Editing a nanobody against an archaeal flavodoxin-like protein

The target is a flavodoxin-like domain-containing protein from Candidatus Aenigmatarchaeota archaeon: MKIIMAFSSGDNSAEAIIDLLLSRSKKKFYNVKLSDVSKVKSFDIFELASLKVPDVVTEKLENRVSEMIRKGKKHLIISGQLSIITKYGYVPLINIEGCKNLNPWMIIFFDIIGSDSRGDQQSMDRQYALLLSTITESFLKTIKVDIKNINKSIKELSNIIKEMV

The binder starts as this nanobody: QVQLVETGGGLVQAGGSLRLSCVASGGTRKIFNMGWFRQAPGKERDFVAGIFIEIGFTYYQDSVKGRFTISRDNAKNTVYLQMNSLKPEDTAVYYCKADRDSEDDDYEGEEVWGRGTLVTVSS

Predicted complex (target, then binder):
Amino acid sequence: MKIIMAFSSGDNSAEAIIDLLLSRSKKKFYNVKLSDVSKVKSFDIFELASLKVPDVVTEKLENRVSEMIRKGKKHLIISGQLSIITKYGYVPLINIEGCKNLNPWMIIFFDIIGSDSRGDQQSMDRQYALLLSTITESFLKTIKVDIKNINKSIKELSNIIKEMV
Amino acid sequence: QVQLVETGGGLVQAGGSLRLSCVASGGTRKIFNMGWFRQAPGKERDFVAGIFIEIGFTYYQDSVKGRFTISRDNAKNTVYLQMNSLKPEDTAVYYCKADRDSEDDDYEGEEVWGRGTLVTVSS
């Protein structure tokens, strides 16, 4: 089984793009969203600033993926923001150990063109995605998303997903 | 054939508001994305705002964030653009665009455009 991880910076655009792709797909894929995992009420502002945020989110993600695999779900795409910015700085939502345990085949990073997303978070997310891909020995693919022409991004993504099956 | 009809354009003072509507009619294939573009005289057509129709995800050009809101009414096959805090530089013809499923089952989709509605913002 191949797992794809698809990340965006600064918002939930990765989750939306994957949802859009899957709504038009004839094949059965499952979007496992970080926003669903991370919006448990235990993530208040104080916990989001703590050093444990990556570990908590990662544990919940691993549990969700394990449950889906036990139920016979085969084609999983994990999607979401790679990080959040707090008053204390950059906090990733996925730790290294959990990413290794999930063993992705490919990591996709959405590089949004025309967004007001400032370079610091996106630059740090790009570097962290590279680290994760290196440690997990997964492919890393950057997809440039032009919000003026979403269809182009959907076509690129659909070609990648054909490789999962 | 699907047709897009824009309404709601007109003349407004700077700082004012307008609401544009785009009604989609006549087609049978699914529309998965709709948006607004604008073209000022002598300029290229520029993106304003978009929405993924089924899931409601909205996205905006940076220059209009916080001032413009795109929304939908799927029962009426209508997309709206609420424009607040209008500035003279918002003066343009506003076009509605829809992306619909293609006959060829290739994910790329097909674009459909409306004829546009003029928005003039005076000082």

The site is mostly helical, with a nonpolar patch formed by target Ala16, Leu20, Ile147 and Ile150, and polar neighbors including Arg24, Asn151 and Lys155. The binder's CDR2 loop covers the patch, while CDR1 and CDR3 meet around target Arg24. Numbering is sequential along each chain and follows no antibody scheme.

Every structure and outcome here is a computed view of the interface, and none is a laboratory measurement. Each variant edits the binder's parent sequence, meaning the best design so far, and is compared with it.

The first edit is Glu54→Arg in CDR2, where the glutamate only grazes target Ser23. The variant is far inferior by the score. It cannot be placed reliably on the target, and so light a contact does not explain the drop.

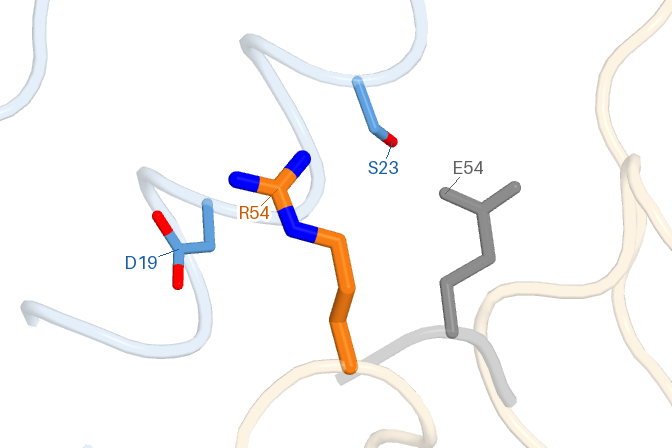
Glu54→Arg, with the old side chain gray, the new one orange, and target Asp19 and Ser23 blue. Each close-up shows one of several predicted models, with close polar atoms joined by dashes; a bond that most other predictions lack is treated as absent in the text.

Phe52→Asp/Tyr59→Gln/Tyr107→Gln replaces three rings. In CDR2, Phe52 touches target Ala16, Leu20 and Ile150, and Tyr59 touches Ile147 and Ile150. In CDR3, Tyr107 lies against target Arg24, Ser25 and Ser158. By the score, this is far inferior. No dependable pose emerges, plausibly because smaller polar groups cannot replace the aromatic packing, though no single edit can be blamed.

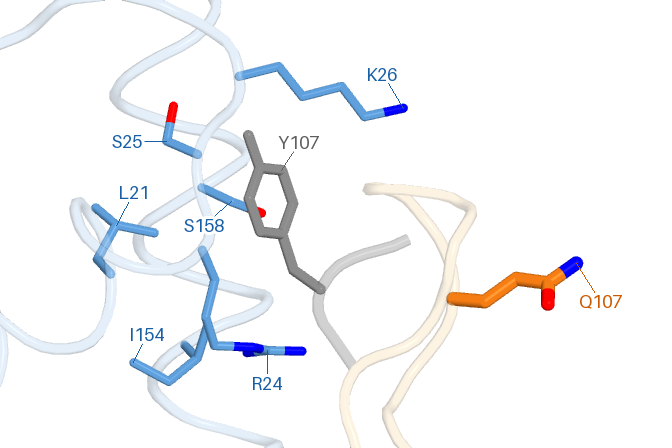
Tyr107→Gln overlaid on the parent pose, near target Arg24, Ser25 and Ser158.

Lys30→Arg changes a CDR1 lysine that brushes target Ser23. The variant is superior by the score and becomes the parent sequence. Arg30 hydrogen-bonds to the backbone of target Ser23 and rests against Arg24, contacts that apparently outweigh the nearby like charge.

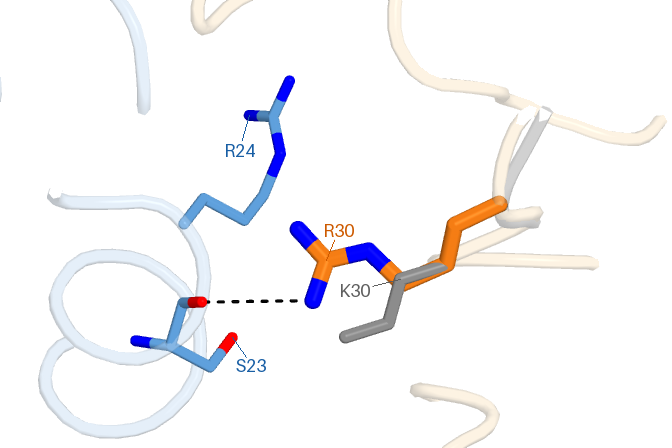
Lys30→Arg beside target Ser23 and Arg24.

Phe32→Trp enlarges a CDR1 ring touching target Leu20, Arg24 and Asn151. It is inferior by the score, so phenylalanine stays. Tryptophan also reaches target Ile150, but binder Tyr59 loses that residue and binder Arg30 loses its hydrogen bond. In this pose, the bulk may disturb neighboring contacts.

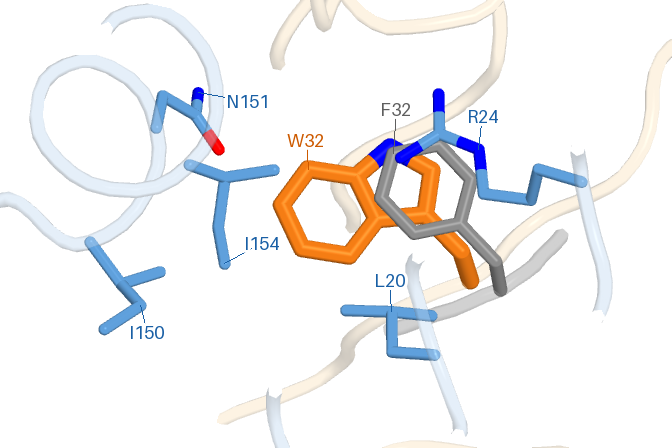
Phe32→Trp among target Leu20, Arg24, Ile150 and Asn151.

In Phe52→Leu/Tyr107→Gln/Gly109→Asn, the old phenylalanine covers the nonpolar patch, the tyrosine touches target Leu21, Arg24, Ser25 and Ser158, and the CDR3 glycine skims Arg24. The result is far inferior by the score, with no trustworthy placement. Losing two rings is a likely cause, but the edits cannot be separated.

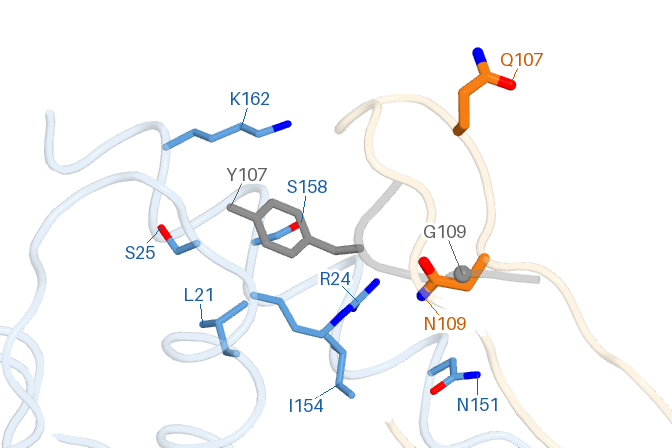
Tyr107→Gln/Gly109→Asn overlaid on the parent pose, near target Leu21, Arg24, Ser25 and Ser158.

Phe57→Tyr adds a hydroxyl to a CDR2 ring resting on target Ser13 and Ala16. Superior by the score, it is carried forward. Tyrosine touches the same residues and some packing elsewhere disappears. Binder Asp62 no longer sits near the like charge of target Asp116, which may help, but the contacts offer no clear explanation.

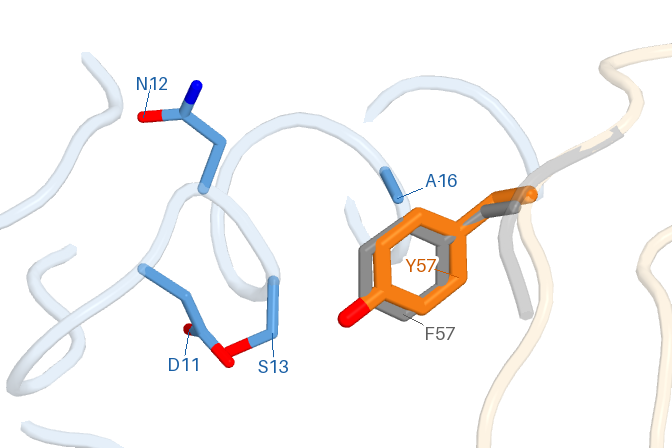
Phe57→Tyr near target Asp11, Ser13 and Ala16.

Next comes Phe52→Trp/Ile55→Val/Asp106→Glu. Phe52 touches target Ala16, Ile17, Leu20 and Ile150, its loop neighbor Ile55 touches target Asp19 and Leu20, and the backbone of CDR3 Asp106 hydrogen-bonds to target Arg24. The variant is superior by the score, and all three edits are kept.

The pose shifts. Trp52 trades target Leu20 for Ile147 and hydrogen-bonds to its backbone, which a phenylalanine ring cannot do. Val55 keeps isoleucine's partners, and Glu106 makes only glancing contact. Binder Glu54 gains a salt bridge to target Arg24 and binder Tyr57 a hydrogen bond to target Asp11, while binder Phe32 leaves target Leu20 and Arg24. The new polar contacts may explain the gain, which belongs to the edits jointly.

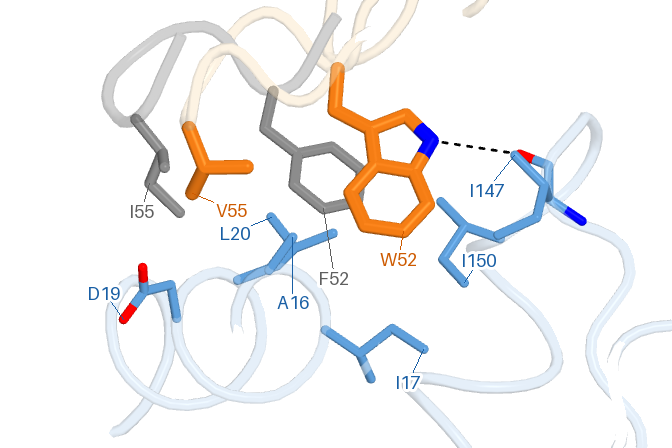
Phe52→Trp/Ile55→Val among target Ala16, Ile17, Asp19, Leu20, Ile147 and Ile150.

Arg30→Asp reverses the charge of a residue lying against target Arg24. By the score it is inferior. Aspartate holds no lasting contact, and binder Tyr107 slips off target Ile154 and Lys155. The side chain is probably too short to exploit its complementary charge.

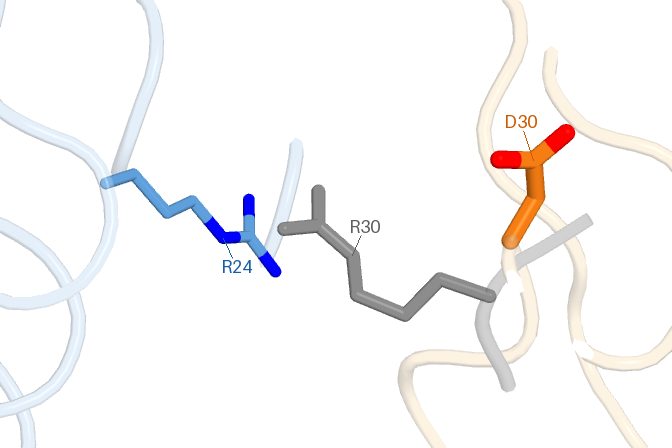
Arg30→Asp with target Arg24.

Tyr107→Glu replaces a residue that now leans on target Ile154 and Lys155 and hydrogen-bonds through its backbone to Asn151. This variant is inferior by the score. Glutamate finds no stable partner, suggesting that negative charge cannot replace the ring even beside a lysine.

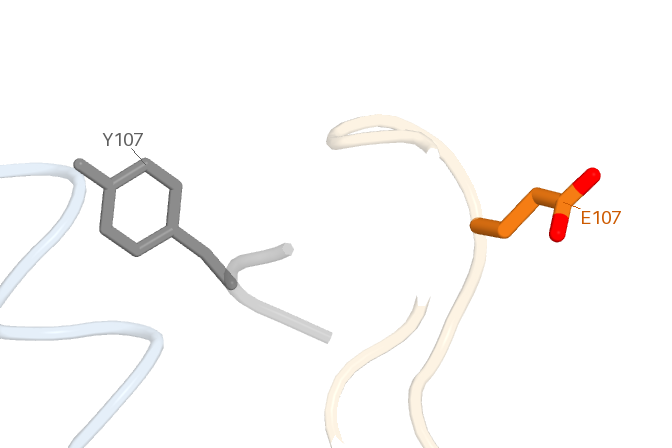
Tyr107→Glu, with the parent binder overlaid on the variant's pose.

Tyr57→His changes a ring that hydrogen-bonds to target Asp11 and Arg118 and also touches Ser13, Ala16 and Ile147. It proves far inferior by the score. Histidine retains only target Ala16, and the binder loses its Trp52 hydrogen bond and Glu54 salt bridge. Tyrosine's reach may help hold CDR2 in position.

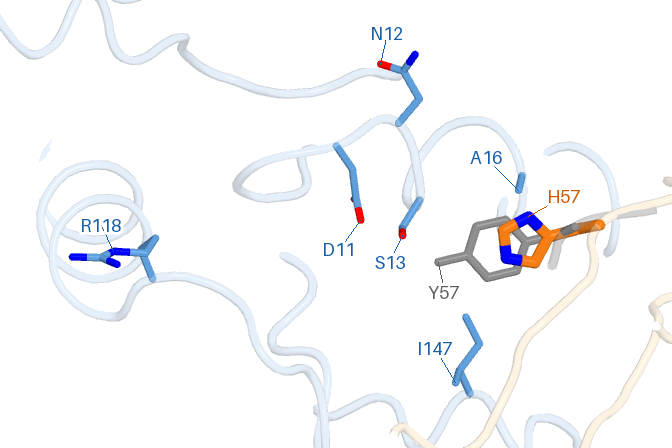
Tyr57→His among target Asp11, Ser13, Ala16, Arg118 and Ile147.

Tyr59→Leu/Tyr107→Gly/Gly109→Ile alters one tyrosine on target Ile147 and Lys148, another on Ile154 and Lys155, and a glycine just reaching Asn151. The combination is far inferior by the score and yields no reliable pose. Lost aromatic packing or altered CDR3 flexibility could be responsible.

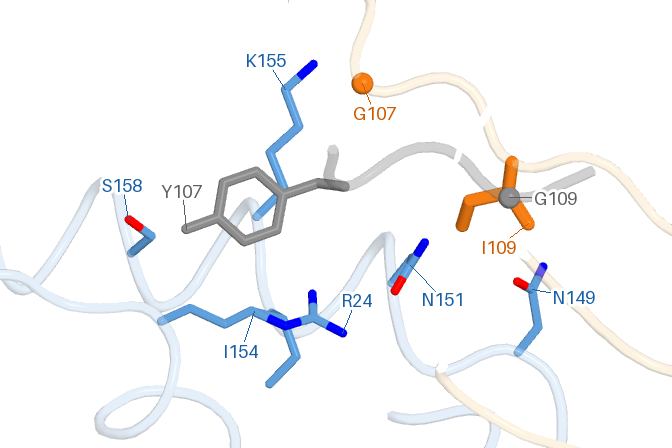
Tyr107→Gly/Gly109→Ile overlaid on the parent pose, near target Asn151, Ile154 and Lys155.

Phe32→Trp is tried on the current parent sequence, where phenylalanine touches only target Asn151. The edit is superior by the score and is kept. Tryptophan spans target Leu20, Arg24, Asn151 and Ile154. Binder Arg30 regains its hydrogen bond to target Ser23, and binder Asp101 forms a salt bridge with target Arg24. The earlier shift probably opened room for a ring that previously fitted less well.

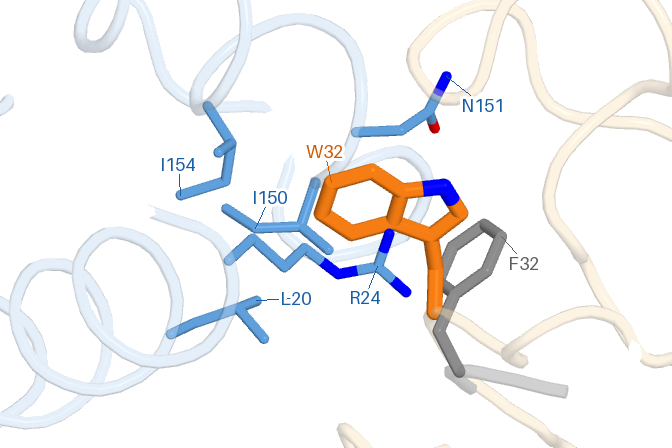
Phe32→Trp among target Leu20, Arg24, Asn151 and Ile154.

Glu54→Arg now replaces a glutamate that touches target Leu20, hydrogen-bonds to Ser23 and forms a salt bridge with Arg24. By the score the variant is superior, and it becomes the parent sequence. The pose moves again, with Arg54 hydrogen-bonding to the backbone of target Ser23 as binder Arg30 gives up its contacts. Binder Trp32, Val55 and Glu106 gain target Ile150, Ala16 and Ser25, respectively. The benefit may come more from this repacking than from arginine itself.

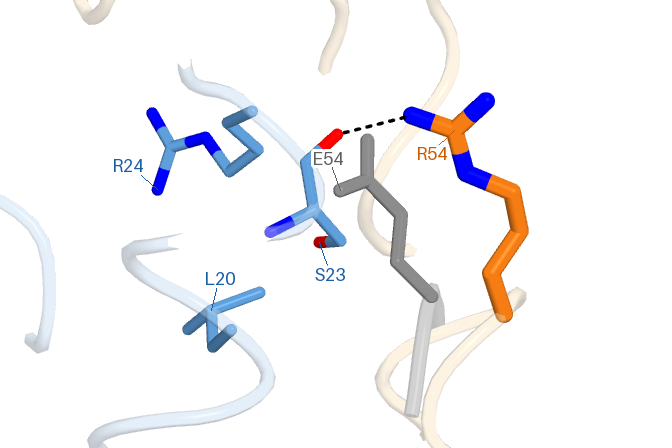
Glu54→Arg beside target Leu20, Ser23 and Arg24.

Glu106→Arg changes a residue that lies along target Ser25 and Lys26 and hydrogen-bonds to the latter's backbone. It is inferior by the score. Arginine settles on nothing, probably because its side chain cannot accept that bond and faces the positive target Lys26 and Lys27.

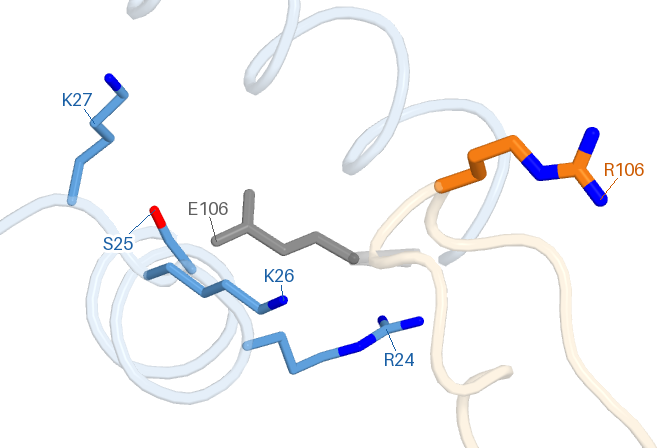
Glu106→Arg near target Arg24, Ser25, Lys26 and Lys27.

In Arg29→Ser/Arg54→Ser/Glu103→Pro, Arg29 of CDR1 has no regular partner, Arg54 bonds to the backbone of target Ser23, and Glu103 of CDR3 grazes target Lys26. The variant is roughly equivalent by the score, so the parent sequence stays. Ser54 also hydrogen-bonds to target Ser23, while the other two positions remain peripheral. In this pose, position 54 appears not to need a positive charge.

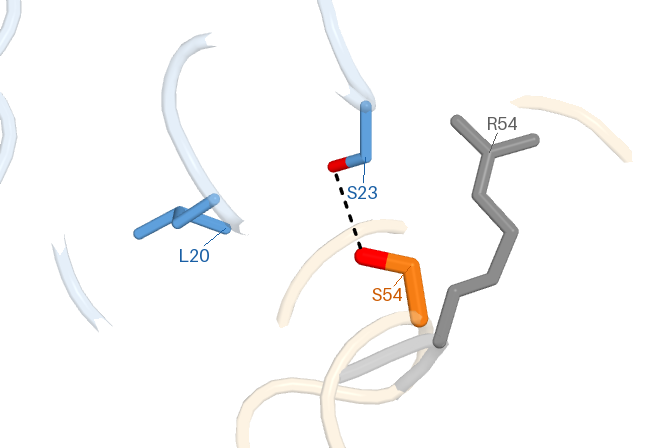
Arg54→Ser beside target Leu20 and Ser23.

Trp32→Tyr/Glu106→Asp/Glu108→Asp changes the ring on target Leu20, Arg24, Ile150 and Asn151, the glutamate along Ser25 and Lys26, and a CDR3 glutamate paired with Lys155. By the score, it is far inferior. Tyr32 hydrogen-bonds to target Asn151 but loses Leu20, Asp106 disengages, and Asp108 lacks the salt bridge. Reduced reach is a plausible shared cause.

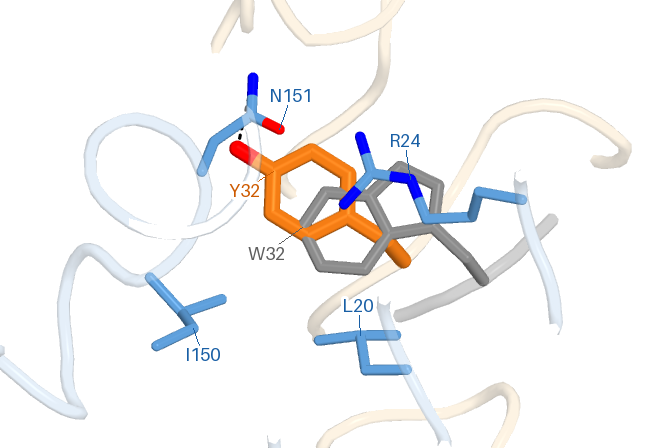
Trp32→Tyr among target Leu20, Arg24, Ile150 and Asn151.

With Tyr57→Ala/Asp104→Gly/Tyr107→Leu, the outgoing Tyr57 touches target Ala16 and Ile147, and the backbone of CDR3 Asp104 bonds to target Lys26. Tyr107 sits among target Leu21, Arg24, Ser25, Ile154 and Ser158, hydrogen-bonding to the Leu21 backbone. The variant is far inferior by the score. Its placement is uncertain, perhaps because two loops lose a ring at once.

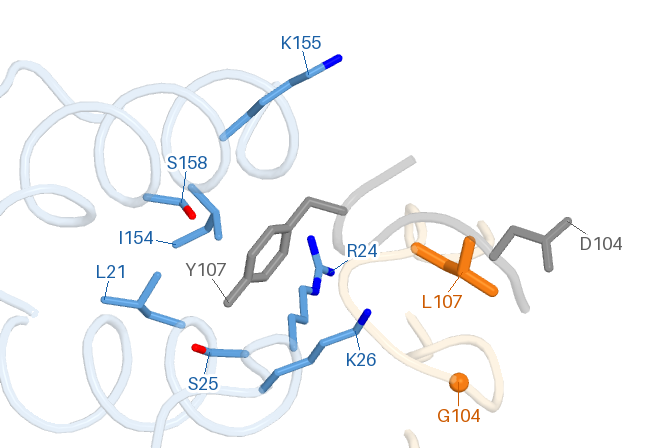
Asp104→Gly/Tyr107→Leu overlaid on the parent pose, near target Leu21, Arg24, Lys26 and Ile154.

Tyr107→Asn changes only that tyrosine between target Leu21 and Ile154. It is far inferior by the score. Asparagine makes no persistent contact, and binder Glu106 lets go of target Ser25 and Lys26, suggesting that the ring also positions its neighbor.

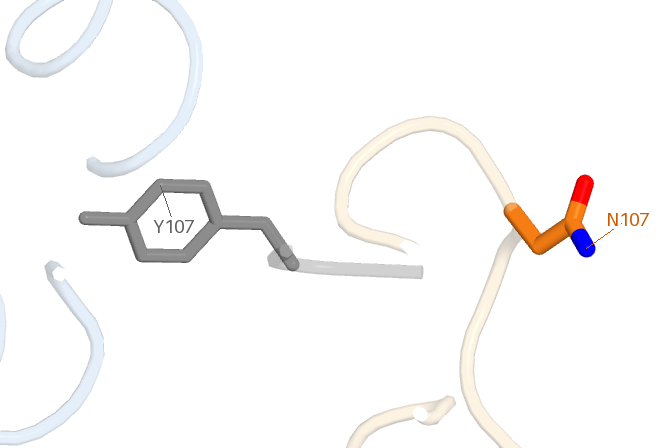
Tyr107→Asn, with the parent binder overlaid on the variant's pose.

The best design carries Lys30→Arg/Phe32→Trp/Phe52→Trp/Glu54→Arg/Ile55→Val/Phe57→Tyr/Asp106→Glu. It has a confidently predicted interface and is far superior to the start by the score: QVQLVETGGGLVQAGGSLRLSCVASGGTRRIWNMGWFRQAPGKERDFVAGIWIRVGYTYYQDSVKGRFTISRDNAKNTVYLQMNSLKPEDTAVYYCKADRDSEDDEYEGEEVWGRGTLVTVSS

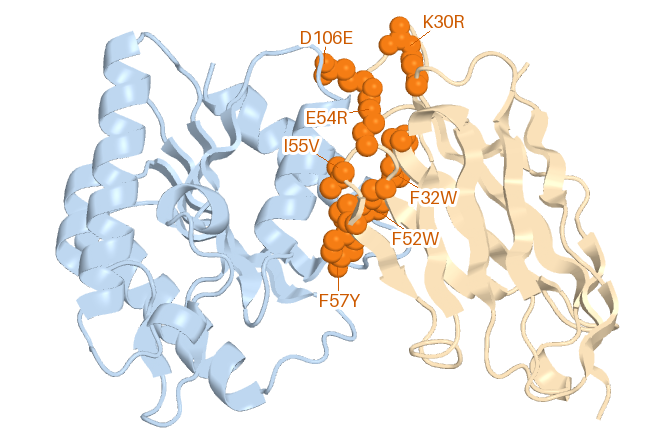
The final complex, with the target pale blue, the binder pale orange and side chains differing from the start as orange spheres.

Against this target, the predictions favor large aromatic side chains over the nonpolar patch. Binder Trp32 and Trp52 share target Leu20 and Ile150, flanked by binder Val55, Tyr57 and Tyr59. They also favor tyrosine at binder position 107, between target Leu21 and Ile154, since every variant replacing it is inferior.

Around that core, they favor acids that can reach their partners: binder Asp101, Glu106 and Glu108 meet target Arg24, the Lys26 backbone and Lys155, respectively. Binder position 54 seems suited to a hydrogen-bond partner for target Ser23.

The predictions discourage shrinking the binder's interface rings, placing aspartate at 30 or placing arginine at 106. Some preferences depend on context, as Trp32 and Arg54 are favored only after other edits, so a rejected edit deserves another look once the modelled pose moves.